Reading an antibody interface on a DUF3168 protein, mutation by mutation

The target was a DUF3168 domain-containing protein, possibly a single domain of it. The site combined an acidic loop with neighboring helices and a short strand.

Target sequence: MLPIAPMPDVELVAIDLLAEVLDDSVTVGSEWPEDLAQHLPVVAVSLGPSGGSAIKAVTANRGLDIDVLAPTKGEARDLAALVSAHLIAAQGTKRPGAQIYGVDETSFIWLPDPVTNIPRYVLVMSMVVRPA

The binder was an antibody Fv, numbered sequentially along each chain.

Starting design: VH: QVQLQQSDAELVKPGASVKISCKASGYTFTDRSIHWVKQKPEQGLEWIGYINPKFGRTKYNEKFKGKATLTADKSSSTAYMQLNSLTSEDSAVYFCKMSKDGYWGQGTTLTVSS VL: DIVMTQSQKFMSTSLGNRVSVTCKASQNVGRFLAWFQQKPGQSPKTLIYSATRRASGVPDRFTGSGSGTDFTLTINNVQSEDLAEYFCQQTHLPPRTFGGGTKLEIK

Computed backbone of the complex, before any changes:
């Protein structure tokens, strides 16, 4: 009899990984901090609308929407590229509670915040995981 | 191997300024922030702030704004902390520390005495 | 400021025992908590970061656990070289405050 295990929280997996590898000066979380300007640069990770489904109760393909905000466009771009590189480099690795099989960057877009004009890049990533 | 080498102990008079150095080696200096920590024998550890040497961006404990100024020189891979308007309350051991699971410097003892 | 409380200032144990050092945050800090070891006359050494991650070169008998407000550093199979003071630090919001420390003695 196979044990019942829910699919990993991919949002938390990504946040934990990024918080581990990114410098202490980068704020990583699931939401924008309330005092955004005081916390820049910020990487905010959320489960995207293109979230996947369980495939034969073995793996899940999940979408991640990632906001990368920084004081300048260049800093935001460099940080976004670094975030994508770290997530892609996690392919084939095991994290607490999750085996990561595949990570792809599906979008990398300059999209400054229209209200504040704070520089922002938006990443869309996909991640294939199983419980581990 | 990663190392943070701090400048030698300082003995200074009240009202003076001092600049403590922290030379990094064994890693890419701009990849990690350098934190500064104050330790007095009976009062434990206090976080002073950090500097991100890639962009020169700093964050300070409000308690130390105006007292401490953090800088970094990329060409020499060295972070600095300047302490101004010294009083006996500034006598302590000061550490630099690399971010994350980073290494600590050996400490610099500052004694402020008339 | 987030207050970090280590309620036991002293702990005494014997070689080979298991000991747990606790740390409580005055508000939720997620998993943004570090543990440090400081032996007499030495600079601190990072043991644990991100609540559960061992720093490079730290023996696996040191484990960190907890999230939110309640955190524990567990030392299994205590060795004589573990005689030290242990500090927690929250790394969630500036100022990155430290706990008051817990001194571990070995009988």
């Amino acid at each position: 009899m196979l044990p019942i295990a829910p699919m990993p929280d991919v949002e938390l997996v990504a946040i934990d990984l990024l918080a581990e590898v990114l410098d202490d000066s980068v704020t990583v979380g699931s939401e924008w901090p309330e005092d955004l300007a005081q916390h820049l640069p910020v990487v905010a990770v959320s489960l995207g609308p293109s979230g996947g489904s369980a495939i034969k109760a073995v793996t899940a393909n999940r979408g991640l929407d990632i906001d990368v905000l920084a004081p300048t466009k260049g800093e935001a771009r460099d940080l976004a590229a670094l975030v994508s590189a770290h997530l892609i480099a996690a392919q084939g690795t095991k994290r607490p509670g999750a085996q990561i099989y595949g990570v792809d960057e599906t979008s990398f877009i300059w999209l400054p915040d229209p209200v504040t004009n704070i520089p922002r890049y938006v990443l869309v990533m996909s991640m294939v995981v199983r419980p581990a | 191997q990663v190392q943070l080498q701090q400048s030698d102990a300082e003995l200074v008079k009240p009202g003076a300024s001092v600049k403590i150095s922290c030379k990094a080696s064994g890693y890419t200096f701009t990849d990690r922030s350098i934190h500064w920590v104050k330790q007095k024998p009976e009062q434990g550890l206090e976080w002073i702030g950090y500097i991100n040497p890639k962009f020169g961006r700093t964050k300070y404990n409000e308690k130390f704004k105006g007292k401490a100024t953090l800088t970094a020189d990329k060409s020499s891979s060295t972070a600095y902390m300047q302490l101004n308007s010294l009083t006996s309350e500034d006598s302590a051991v000061y550490f630099c520390k690399m971010s994350k699971d980073g290494y600590w410097g050996q400490g610099t003892t500052l004694t402020v005495s008339s | 400021d987030i207050v970090m409380t280590q309620s036991q200032k002293f702990m005494s144990t014997s070689l080979g025992n298991r000991v747990s050092v606790t740390c409580k945050a005055s508000q939720n800090v997620g998993r943004f908590l570090a543990w440090f070891q400081q032996k007499p006359g030495q600079s601190p050494k990072t043991l644990i970061y991100s609540a559960t991650r061992r720093a490079s070169g730290v023996p696996d008998r040191f484990t960190g656990s907890g999230s939110g407000t309640d955190f524990t550093l567990t030392i299994n199979n205590v060795q004589s070289e573990d005689l030290a003071e242990y500090f927690c630090q929250q790394t969630h919001l500036p100022p990155r405050t430290f706990g008051g420390g817990t001194k571990l003695e070995i009988k």

At the outset, the heavy chain gathered around the target loop D23, D24 and S25, while light-chain arginines paired with target D16, E20 and D24. All structures here were computed, and every statement about binding is a prediction from a modeled interface, not a measurement.

The first step, heavy K100->L in CDR-H3, was predicted to be harmless. Lysine had formed a salt bridge with target D24 and hydrogen bonds to the backbone of target A19 and L22. Leucine lost these but still lay against D24 and bonded to it through its own backbone, suggesting that the charge was dispensable. The start remained the running best.

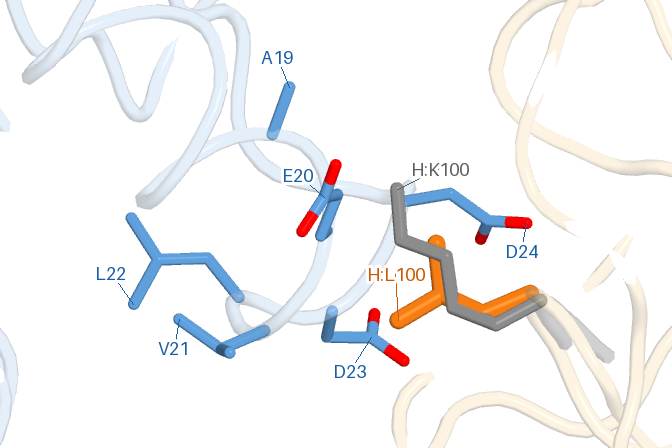
Heavy K100->L near target A19, L22 and D24, with the old side chain gray, the new one orange and target residues blue. Each close-up shows one of several predicted models, with close polar atoms joined by dashes; only those that persist from model to model count as bonds in the text.

With heavy S33->A in CDR-H1, computed binding went down sharply. Serine had hydrogen-bonded to target D23 through both backbone and side chain, whereas the alanine design could not be placed reliably. Alanine lacks only the hydroxyl, so that group probably helped anchor the loop.

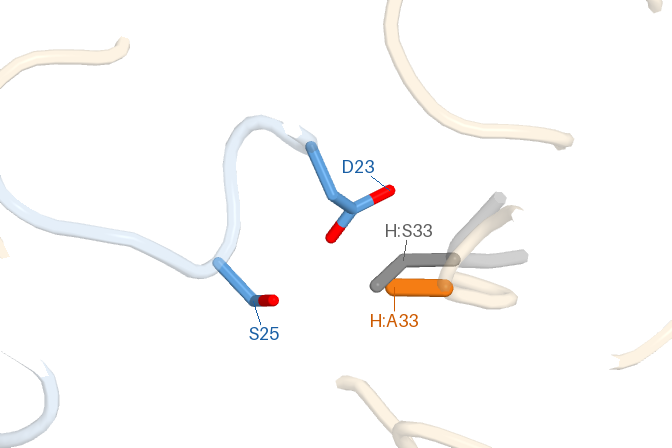
Heavy S33->A beside target D23 and S25.

Heavy K100->R came out behind in the prediction. Arginine kept the backbone bond to target D24 but turned toward target E20, giving up the salt bridge and the bonds to A19 and L22. Since leucine had tolerated those losses, the bulky guanidinium group may simply have fitted poorly.

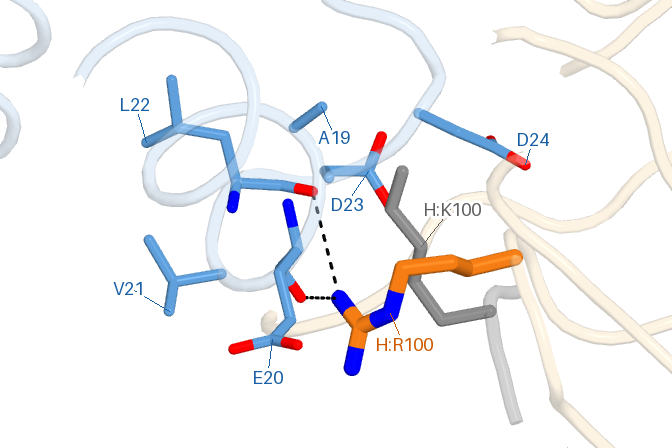
Heavy K100->R beside target E20, L22 and D24.

Light R96->G in CDR-L3 left computed binding about level. Arginine had made a salt bridge with target D24 and a hydrogen bond to its backbone, and glycine made no lasting contact. Apparently this ion pair contributed little overall.

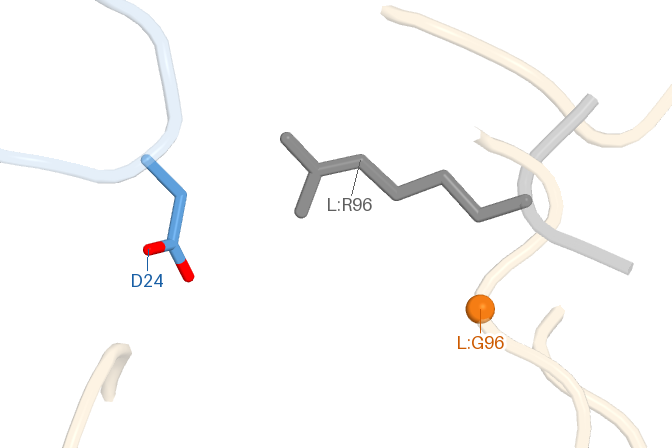
Light R96->G opposite target D24.

Heavy K100->P was predicted to be very harmful. No dependable bound structure emerged. Proline lacks an amide hydrogen and restricts the chain, so it may have disrupted the backbone bond to target D24 that lysine, leucine and arginine had all made.

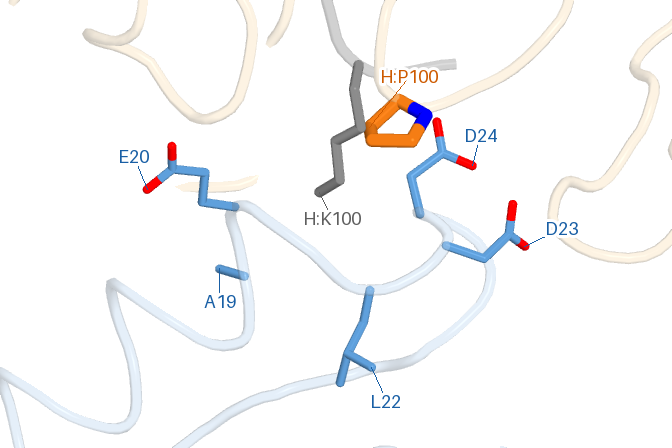
Heavy K100->P near target L22, D23 and D24.

The next step paired light R31->M in CDR-L1 with light R96->Y, and computed binding went down. Methionine rested against target I15 and D16 without arginine's salt bridge to D16. Tyrosine only grazed target D24, where arginine had bonded. Either mutation could have been responsible.

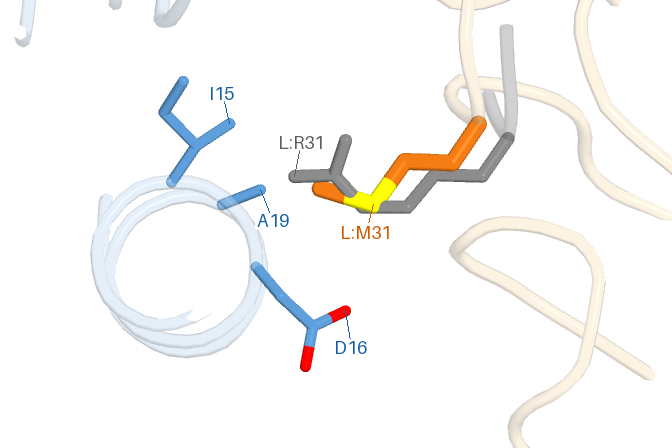
Light R31->M beside target I15, D16 and A19.

Heavy K100->E came out far behind in the prediction. The lysine's contacts gave way to a complex too uncertain to interpret. A carboxylate facing target D23 and D24 would plausibly be repelled, a penalty that neutral leucine escaped.

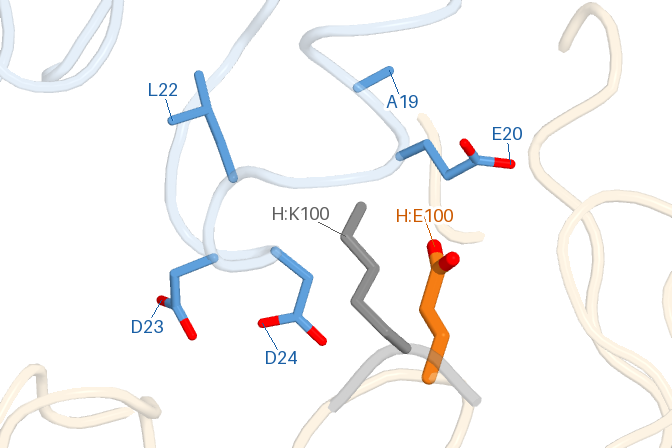
Heavy K100->E near target E20, D23 and D24.

Light Y49->F, in the framework, made little difference to the prediction. Tyrosine had leaned against target E20, which phenylalanine merely brushed, and the salt bridge from light R31 to target D16 also disappeared. Neither contact seemed essential, and the start was still the running best.

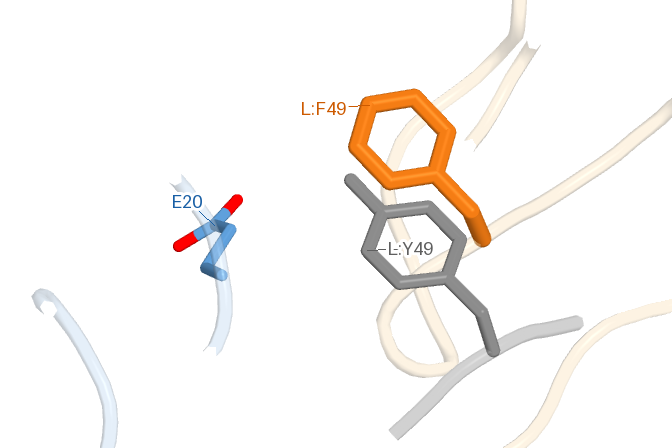
Light Y49->F beside target E20.

With heavy N52->Y in CDR-H2, computed binding went up sharply. Asparagine had hydrogen-bonded to target S25, while tyrosine lay against target D23. Heavy R57 took over bonding to S25, heavy S33 gained a bond to target D24, and heavy F55 reached target D78, although heavy K100 lost its salt bridge. The ring may have seated the loop better by covering more of it. This design became the running best.

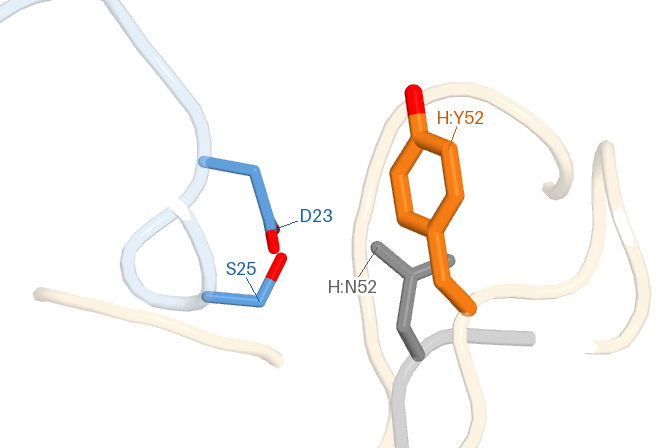
Heavy N52->Y beside target D23 and S25.

Heavy R57->F together with heavy K100->Y was predicted to be very harmful. Phenylalanine touched target P41, A70, P71 and E75, but could not replace arginine's hydrogen bond to S25 or salt bridge with E75. Tyrosine kept the bonds to target L22 and D24 but lost that to A19. The bridge from heavy K54 to target D78 also vanished. Lost polar pairing or crowding could explain the result, but the mutations were not separated.

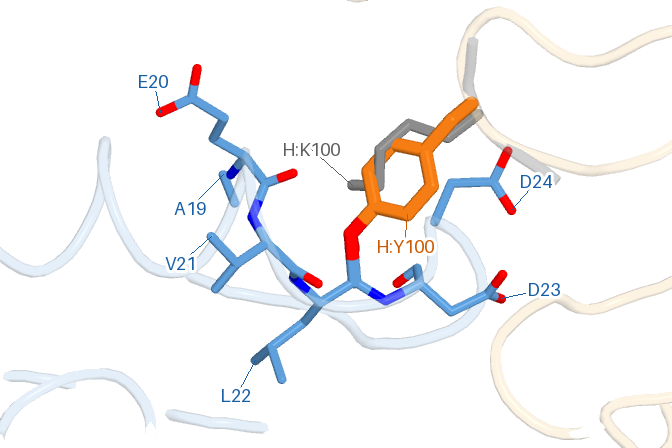
Heavy K100->Y near target A19, L22, D23 and D24.

Light F32->Q in CDR-L1, combined with light R96->K, came out ahead in the prediction. Phenylalanine had only skimmed target A19 and V28, whereas glutamine met A19 and hydrogen-bonded to the backbone of V28. Lysine kept arginine's bond to the backbone of target D24 without the salt bridge. Heavy S99 gained bonds to D24 as heavy S33 and H35 lost theirs. An amide suits an exposed strand backbone, but credit belonged to the pair, and both entered the running best.

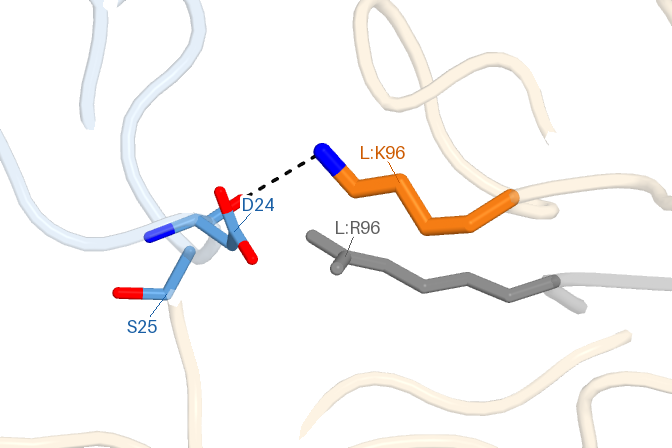
Light R96->K beside target D24 and S25.

Computed binding went down steeply with heavy S33->P and light R53->L. Proline touched target D23 but made neither of serine's hydrogen bonds. Leucine, in CDR-L2, stayed against target E20 without the salt bridge, though it removed a positive charge near target R95. The earlier alanine result made the loss of serine a likely cause, without clearing leucine.

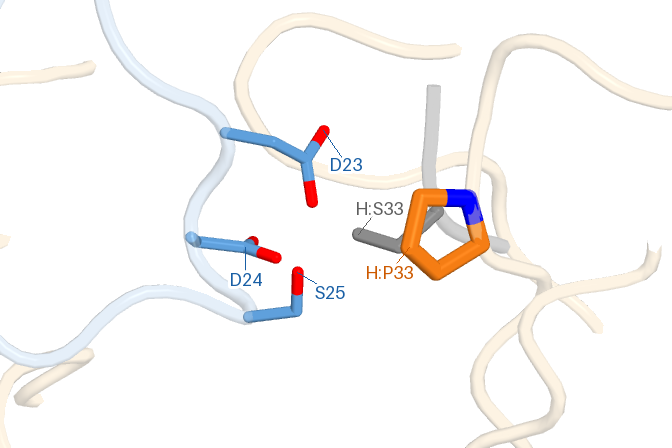
Heavy S33->P beside target D23, D24 and S25.

Light G30->Y in CDR-L1 was predicted to be helpful. Glycine had made no persistent contact. Tyrosine settled against target L12, I15 and G29 and hydrogen-bonded to both the backbone and side chain of target S30. A ring tipped with a hydroxyl seemed well matched to this greasy patch with a polar rim, and it joined the running best.

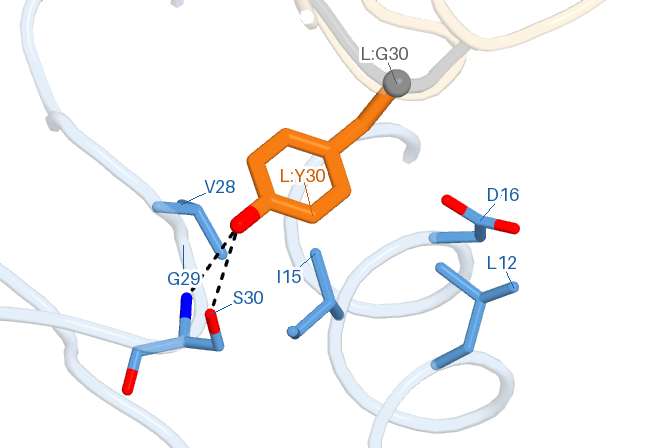
Light G30->Y near target L12, I15, G29 and S30.

Heavy K59->R with heavy S99->N was predicted to be harmless but no improvement. Arginine kept lysine's bond to the backbone of target Q38 and added one to that of L40. Asparagine retained the bond to the backbone of target D24 but lost serine's bond to D23, and heavy K54 lost its bridge to target D78. Gains and losses may have canceled, and neither mutation was kept.

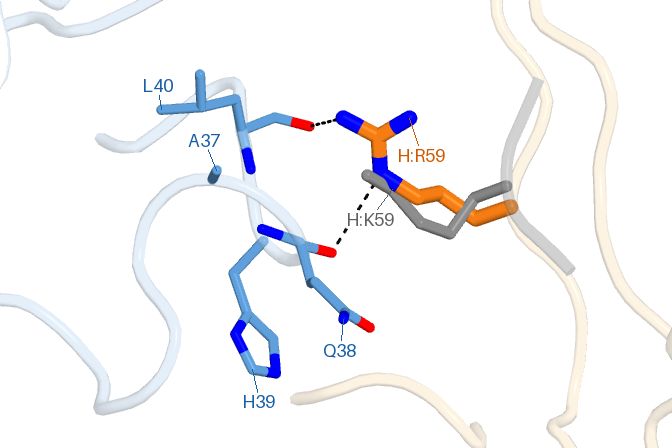
Heavy K59->R beside target Q38, H39 and L40.

Light Y30->S came out behind in the prediction. Serine gave up the contacts with target L12, I15, G29 and S30 and hardly reached D16, while light H92 lost its bond to the backbone of target V28. A hydroxyl apparently needed the ring's reach and surface, so tyrosine stayed.

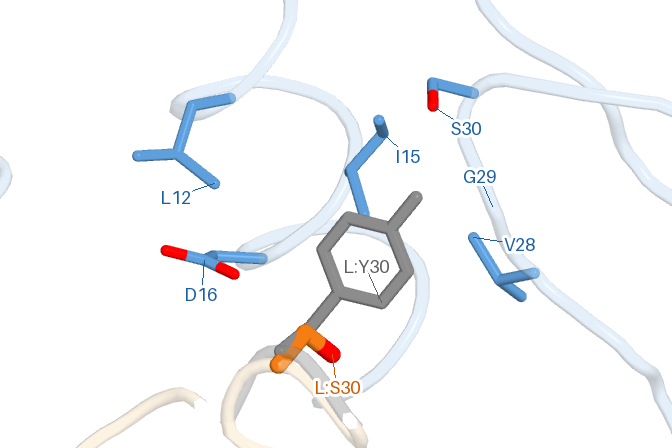
Light Y30->S near target L12, I15, D16 and S30.

After heavy S99->G in CDR-H3, computed binding was about unchanged. Glycine lost serine's hydrogen bonds to target D23 and D24, and heavy K100 lost its backbone bond to D24, while heavy H35 came against that residue. The contacts did not explain this tolerance, and they showed that even the K100 backbone bond was not always required. Serine was retained.

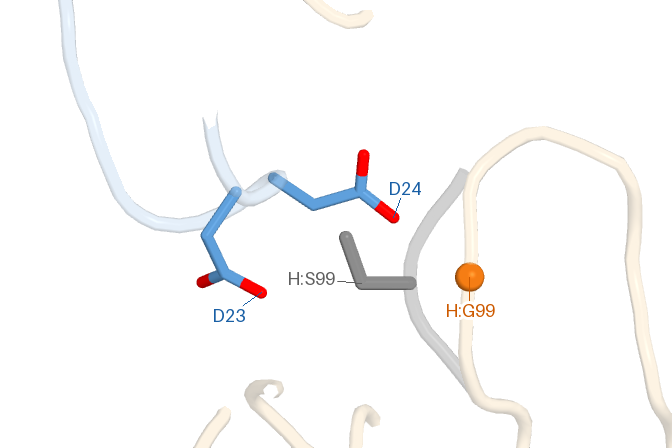
Heavy S99->G beside target D23 and D24.

The overall best design carried heavy N52->Y with light G30->Y, F32->Q and R96->K. It came out far ahead of the start in the prediction, with a confidently modeled interface.

Final design: VH: QVQLQQSDAELVKPGASVKISCKASGYTFTDRSIHWVKQKPEQGLEWIGYIYPKFGRTKYNEKFKGKATLTADKSSSTAYMQLNSLTSEDSAVYFCKMSKDGYWGQGTTLTVSS VL: DIVMTQSQKFMSTSLGNRVSVTCKASQNVYRQLAWFQQKPGQSPKTLIYSATRRASGVPDRFTGSGSGTDFTLTINNVQSEDLAEYFCQQTHLPPKTFGGGTKLEIK

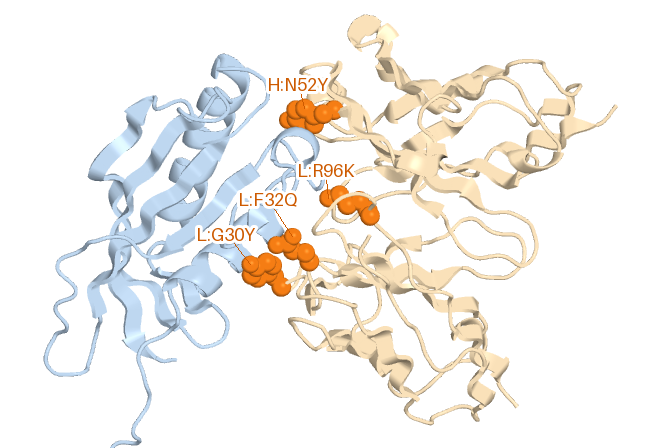
The whole final complex, with the target pale blue, the binder pale orange and side chains that differ from the start as orange spheres.

The predictions favored a close hold on the target's acidic loop, with serine at heavy 33 hydrogen-bonding to D23 and tyrosine at heavy 52 lying against it. They also favored tyrosine at light 30, covering target L12 and I15 and bonding to S30. Glutamine at light 32 and lysine at light 96, both bonding to target backbone, were supported as a pair. Heavy 100 accepted lysine or leucine, and individual salt bridges to target D24 appeared optional, as did the side chain of heavy 99.

The predictions argued against alanine at heavy 33, against proline, glutamate or arginine at heavy 100, and against small residues at light 30. More tentatively, since the evidence came from paired mutations, they favored avoiding proline at heavy 33 and keeping the arginines at heavy 57, light 31 and light 53, which faced target E75, D16 and E20.